Q: The target is Hcp, the tube protein of the type VI secretion system: MAVDIHLKIQSIPGESQNEGHKEEMEILAWSWGLTQSGTMHSGTGGGAGKVGIQDISFTKYTDNASPLLVLCACKGEHLPEVILSVRKAAGTSPIDYYTITLKDVLVSSYSTGGSGGEDRFTENFSLNFASFHIQYKIQDAAGNAKAGTEAKWNIPANKSV
The starting design is a minibinder: SERRRRELARLRMKRANYEMQIAATEERARRGGDPRVVRAQRELAAFLKRLRQRVAERIRALQ

Predicted structure:
Amino acid sequence: MAVDIHLKIQSIPGESQNEGHKEEMEILAWSWGLTQSGTMHSGTGGGAGKVGIQDISFTKYTDNASPLLVLCACKGEHLPEVILSVRKAAGTSPIDYYTITLKDVLVSSYSTGGSGGEDRFTENFSLNFASFHIQYKIQDAAGNAKAGTEAKWNIPANKSV
Amino acid sequence: SERRRRELARLRMKRANYEMQIAATEERARRGGDPRVVRAQRELAAFLKRLRQRVAERIRALQ
């Protein structure tokens, strides 16, 4: 079955052959989140606290992108844009229903390992970024994609915390 | 100092977020499905635990 999660970095090609995502990295698992420290219990009016935005983390098989990811991490190289695309699995007309576009990105960690007897080994890495844009598409009863909702956020540049 | 207190607060939020992500990732793995995906979820959870440990070490160093 074809992989339904892709990560595109212009300078770091992967090995995907999926239509619409050729030469992108195929992703096995990913995780991301944020936490708001604000409370509705404080004083006069509810107060928004500070949002803590995590780096996004991935698991994929080692592929052509792997040495380039390592170099980017070593150099602290600036990546202008990274796009995560999630499409609906196992359908006659698959759609990219969930997209996260990241701007001003760096590879913030990388780890890998393997065991004897495995045909492919995996790696994990994370990305730090200055802004994100999340887009969701609605799938109608006929399976066609149409515009849904979106969120766009610019994280203040602050390297000391 | 104020800078140290702000950094501790941010690190504690980061640790708490990793804890939530780890729990969610492990739950996805327990649900089963394609064995390759289950294994990838477990590896991601392990990776997130290592990232959480680095944050915990940083917190300890600032306390």
How does it sit?

A: Two helices lie across the target's strands. On the first, Met13, Asn17 and Gln21 follow the target from Ser37 back to Ser31. On the second, Leu44 and Phe47 rest on the sheet around the target's Ser57. All structures and outcomes here are computed, not measured.

Q: Does E7Q+L44A+F47G improve predicted binding, or is it a liability?

A: It's a large liability, leaving no reliable pose. Binder Glu7 has no steady contact, but Leu44 covers the target's Ala29 to Ser31, Ser57 and Phe58, and Phe47 covers Ser57 and Asn124 to Ser126. Shrinking both probably hollows out the interface.

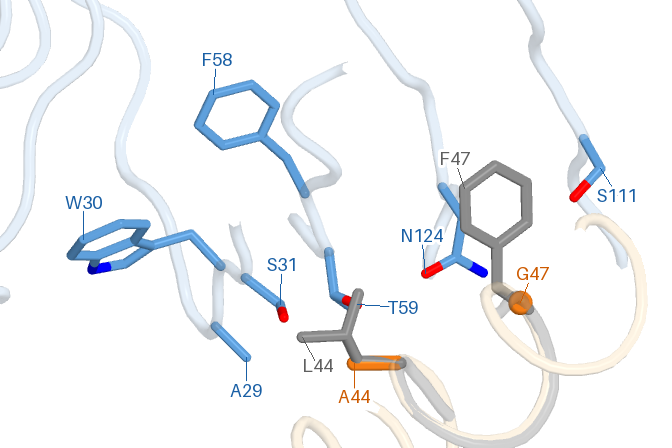
L44A and F47G overlaid on the earlier pose near target Trp30, Phe58 and Asn124, with old side chains gray, new ones orange and target residues blue. Only one of the repeated predictions is pictured each time, with dashes for its possible hydrogen bonds; a bond that most other predictions lack is treated as absent in the text.

Q: Characterise the effect of K14A+E43D+L51F.

A: Favourable: predicted binding improves. Phe51 packs against the target's Ser109, which leucine only grazes, so the larger ring may help. Asp43 keeps the hydrogen bond to target Thr122, while Ala14 loses a backbone bond to target Gln54. This becomes the parent sequence, the base for further swaps.

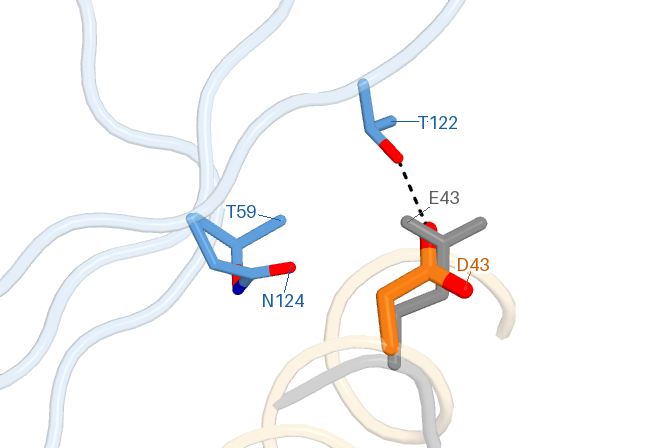
E43D beside target Thr59, Thr122 and Asn124.

Q: If A9E+V37L+D43E were adopted, would it be worth keeping?

A: Yes, predicted binding improves, and all three carry forward. Leu37 reaches the target's Leu28, a hydrophobic contact valine lacks. Glu9 finds no steady partner, and the restored Glu43 only brushes target Thr122 in this model. The added packing may explain the gain.

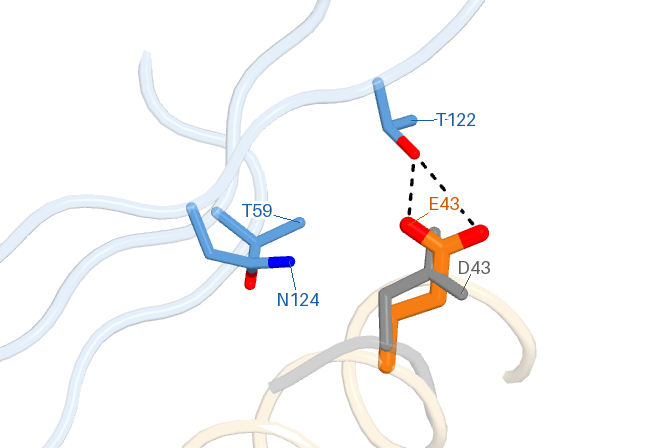
D43E beside target Thr59, Thr122 and Asn124.

Q: Assume R10M+R36I were introduced. Is binding predicted to drop?

A: No, it's predicted to rise, giving a new parent sequence. Met10 lies against the target's Lys50 and Ile36 against its Tyr61, where the arginines make little or no contact. Nonpolar side chains plausibly suit the lysine's hydrocarbon stem and the tyrosine's ring.

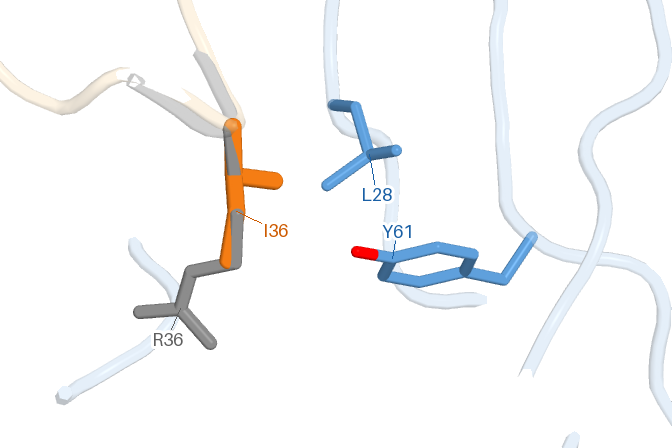
R36I beside target Leu28 and Tyr61.

Q: Does L37A+A40K help or hurt?

A: It hurts predicted binding badly, and no dependable pose emerges. Binder Leu37 touches the target's Leu28 only lightly in the parent sequence, but Ala40 fits against Leu28 and Thr59. A long, charged lysine probably lacks room there.

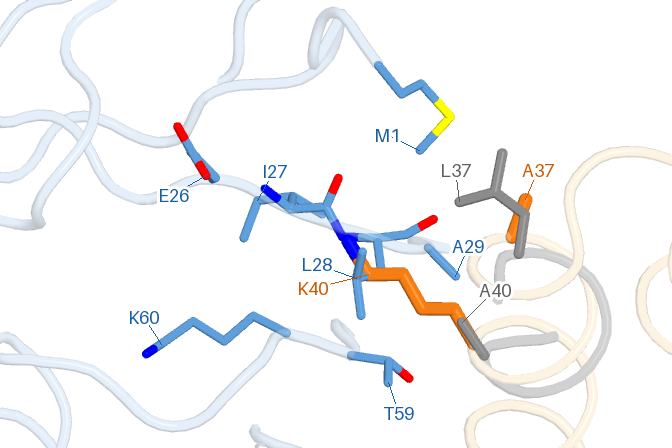
A40K and L37A overlaid on the earlier pose near target Leu28 and Thr59.

Q: What is the effect of D34I+L37W+Q41W?

A: Very unfavourable: predicted binding suffers greatly. Trp41 packs on the target's Ala29 more than glutamine does, Trp37 skims its Met1 and Leu28, and Ile34, in the binder's loop, newly grazes Met1. These contacts don't explain the loss.

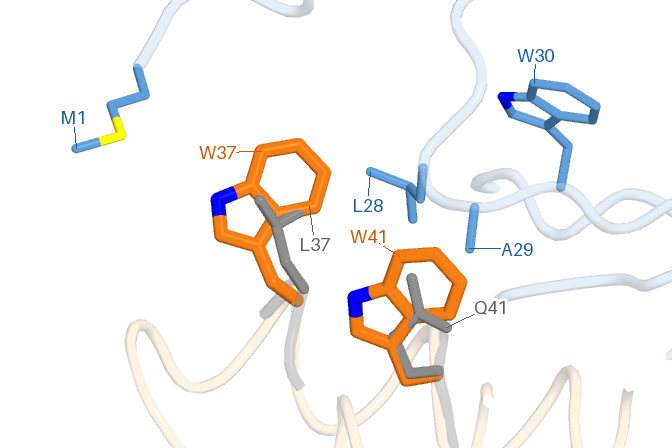
L37W and Q41W near target Met1, Leu28 and Ala29.

Q: Would M13R+L44Q+A45V be worth keeping?

A: No, predicted binding declines sharply, and the pose is uncertain. Binder Met13 normally lies along the target's Thr35 to Ser37, while Ala45 has no steady contact. Putting charge at 13 and a polar amide at the enclosed position 44 may spoil the packing of both helices.

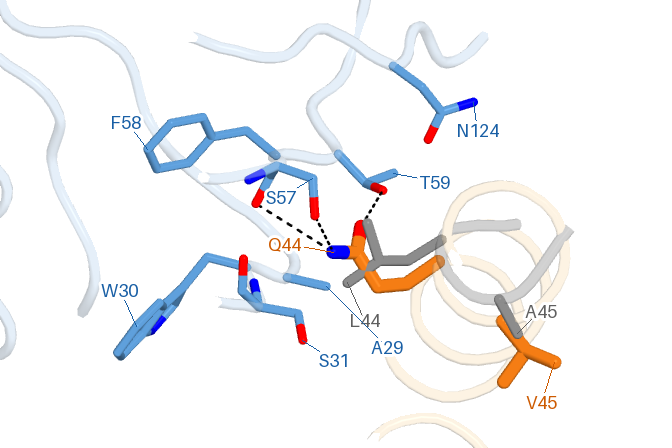
L44Q and A45V near target Trp30, Ser57 and Phe58.

Q: With M10R+M13L+I36R, is binding predicted to drop?

A: Yes, it's predicted to drop. Arg10 loses the contact with target Lys50, and Arg36 trades packing on target Tyr61 for a likely repulsive approach to target Arg120. Leu13 keeps the target's Thr35 and Ser37 but misses Gln36.

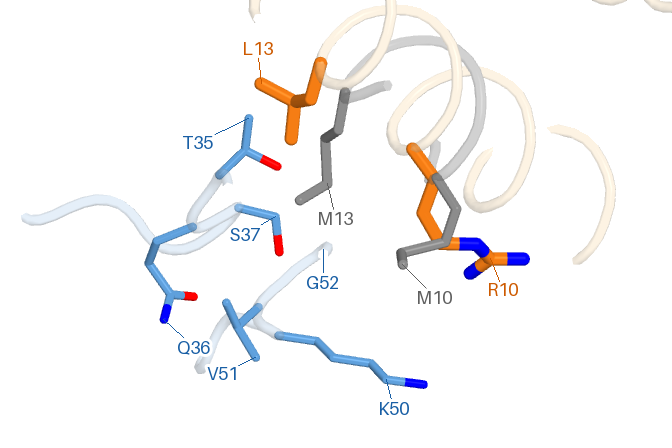
M13L and M10R near target Thr35, Ser37 and Lys50.

Q: Is M13R+A40G+L44Q an improvement or a liability?

A: A severe predicted liability, with no settled pose. Besides replacing the binder's Met13 and Leu44 again, it removes the methyl that meets the target's Leu28 and Thr59. Glycine may also loosen the helix.

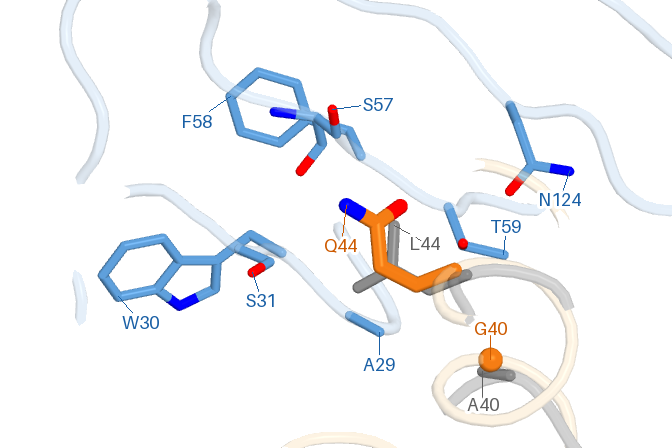
L44Q and A40G overlaid on the earlier pose near target Trp30, Ser57 and Thr59.

Q: Characterise M13Y+D34F+L37D.

A: Strongly unfavourable for predicted binding; the binder can't be placed reliably. Tyr13 may fit the target's Thr35 to Ser37 less well than flexible methionine, and Asp37 would bring charge beside its Leu28. Phe34 replaces a loop residue with no steady contact.

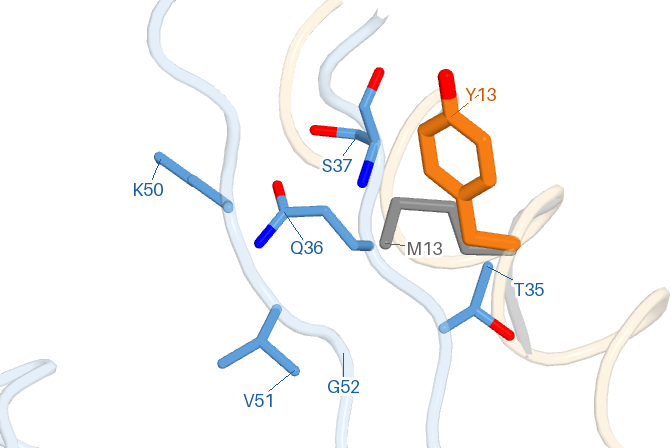
M13Y overlaid on the earlier pose near target Thr35, Gln36 and Ser37.

Q: Is M13L+Q21R worth adopting?

A: No, predicted binding declines. Like glutamine, Arg21 hydrogen bonds to the target's Ser31, but it exchanges a bond to the Trp32 backbone for bonds to Gln54 and the Ser31 backbone. Leu13 again misses target Gln36, and binder Asn17 again loses its bond to target Thr35, so the shared leucine may contribute.

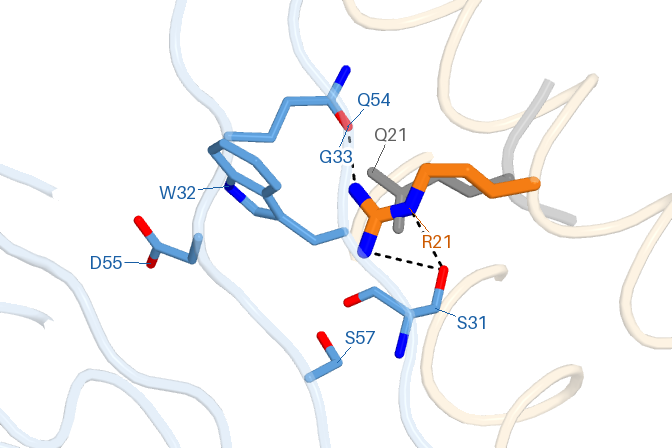
Q21R beside target Ser31, Trp32 and Gln54.

Q: Assume Y18I+A40W+L48E. Does predicted binding drop?

A: Yes, steeply, and no credible pose remains. Tryptophan is probably too large for alanine's place against the target's Leu28 and Thr59. The swaps also remove the ring that rests on target Gln54 and put charge near its Ser31 and Ser57.

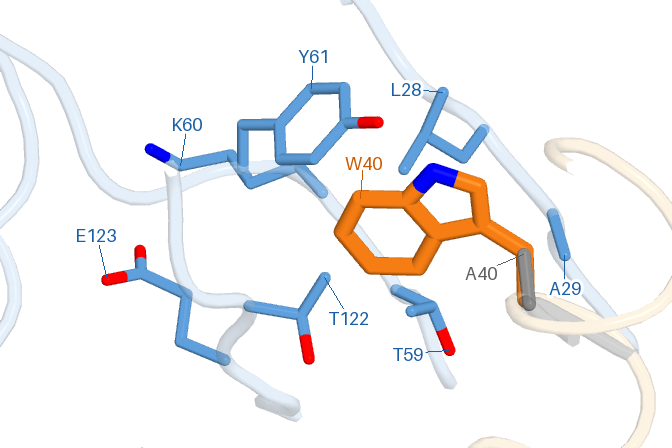
A40W overlaid on the earlier pose near target Leu28, Thr59 and Tyr61.

Q: Does Q21K+I36D+L44F improve binding or harm it?

A: It's predicted to do great harm, leaving the pose in doubt. Lysine can't reproduce the amide that bonds to the target's Ser31 and Trp32, aspartate is a poor partner for its Tyr61 ring, and phenylalanine may overfill leucine's site.

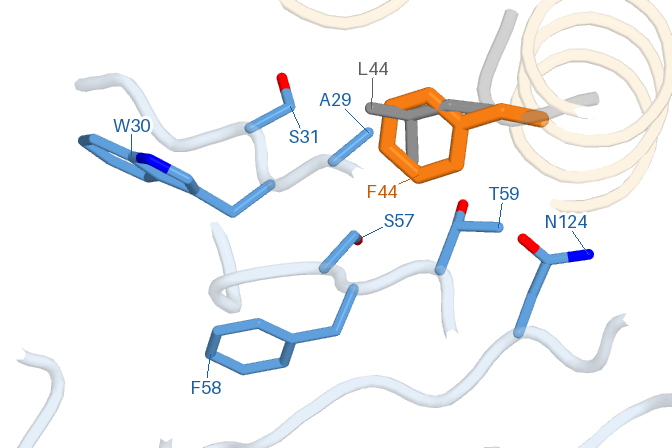
L44F near target Trp30, Ser57 and Phe58.

Q: How would you characterise R39Y+F47M+L48D?

A: Highly unfavourable: predicted binding falls far. Tyr39 packs on the target's Thr122 but forfeits arginine's salt bridge to Glu118. Met47 loses contact with target Ser57. Asp48 gains hydrogen bonds to the target's Ser31 and Ser57, which may not repay the cost of burying a charge.

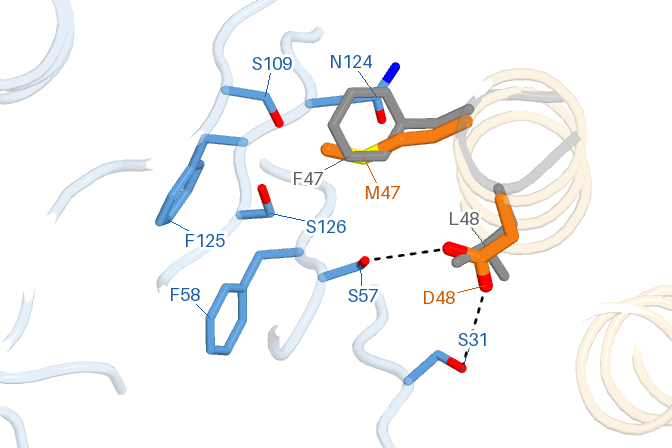
F47M and L48D near target Ser31, Ser57 and Asn124.

Q: Would N17Q+M20F be worth keeping?

A: No, predicted binding declines. Gln17 retains asparagine's hydrogen bonds to the target's Thr35 and Leu34 backbone, and Phe20 loses only a faint touch on Thr35. The contacts offer no clear reason.

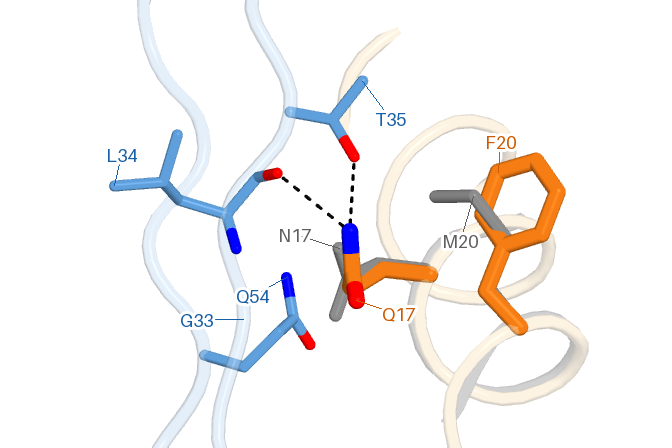
N17Q and M20F near target Leu34, Thr35 and Gln54.

Q: Suppose A14S+L44I were introduced. Is a drop predicted?

A: Yes, a large one. Ser14 gains a hydrogen bond to the target's Gln54, but Ile44 loses leucine's contact with Ser31. Binder Gln21 also stops packing on that serine, and Asn17 loses its bond to target Thr35. Isoleucine's earlier branch may unsettle the fit.

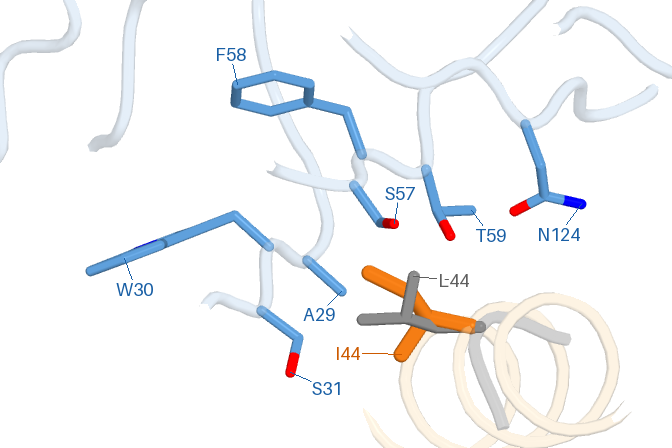
L44I near target Trp30, Ser31 and Ser57.

Q: Does E43D+L44E help, or is it a liability?

A: It's a major predicted liability, with no trustworthy pose. Binder Glu43 bonds to the target's Thr122, but aspartate does so too in an earlier, improved design. Suspicion therefore falls on Glu44, a charge pressed toward the target's Trp30 and Phe58.

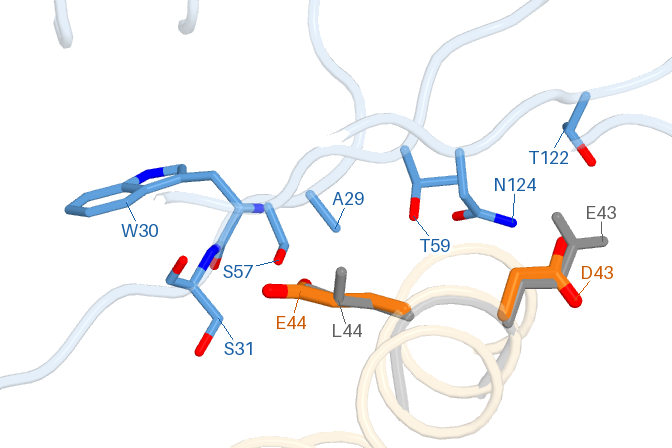
L44E and E43D overlaid on the earlier pose near target Trp30, Ser57 and Thr122.

Q: Which design comes out best?

A: The fourth trial's, carrying A9E+R10M+K14A+R36I+V37L+L51F. It has a confidently modelled interface and is predicted to bind far better than the start.
Its sequence is: SERRRRELEMLRMARANYEMQIAATEERARRGGDPILVRAQRELAAFLKRFRQRVAERIRALQ

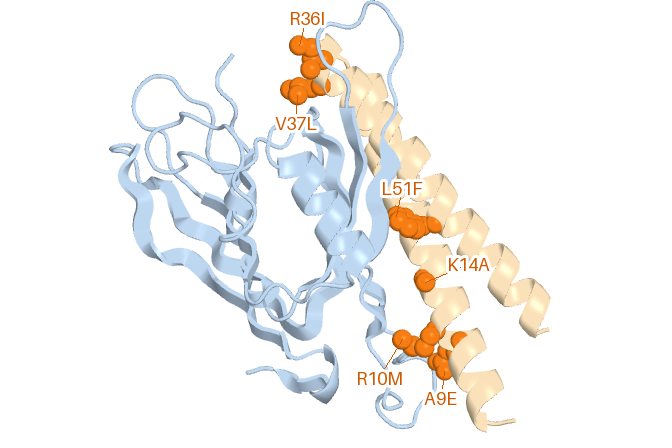
The final complex, with the target pale blue, the binder pale orange and side chains that differ from the start as orange spheres.

Q: What does this target want from a binder?

A: The predictions favor a snug nonpolar centre: Leu44 on the target's sheet, Phe47 beside it and a small Ala40. Every variant replacing one of these fares far worse, though always alongside other swaps. On the first helix, they favor flexible Met13 and the amides of Asn17 and Gln21, which hydrogen bond along the target's Ser31 to Thr35.

Around that centre, the predicted gains accompany nonpolar Met10, Ile36, Leu37 and Phe51, near the target's Lys50, Tyr61, Leu28 and Ser109 respectively. Charge appears to belong at the rim, where Arg39, Glu43 and Arg50 meet the target's Glu118, Thr122 and Ser111. The models argue against charge or a changed shape at binder position 44, bulk at 40, and new hydrogen bonds gained at the expense of central packing.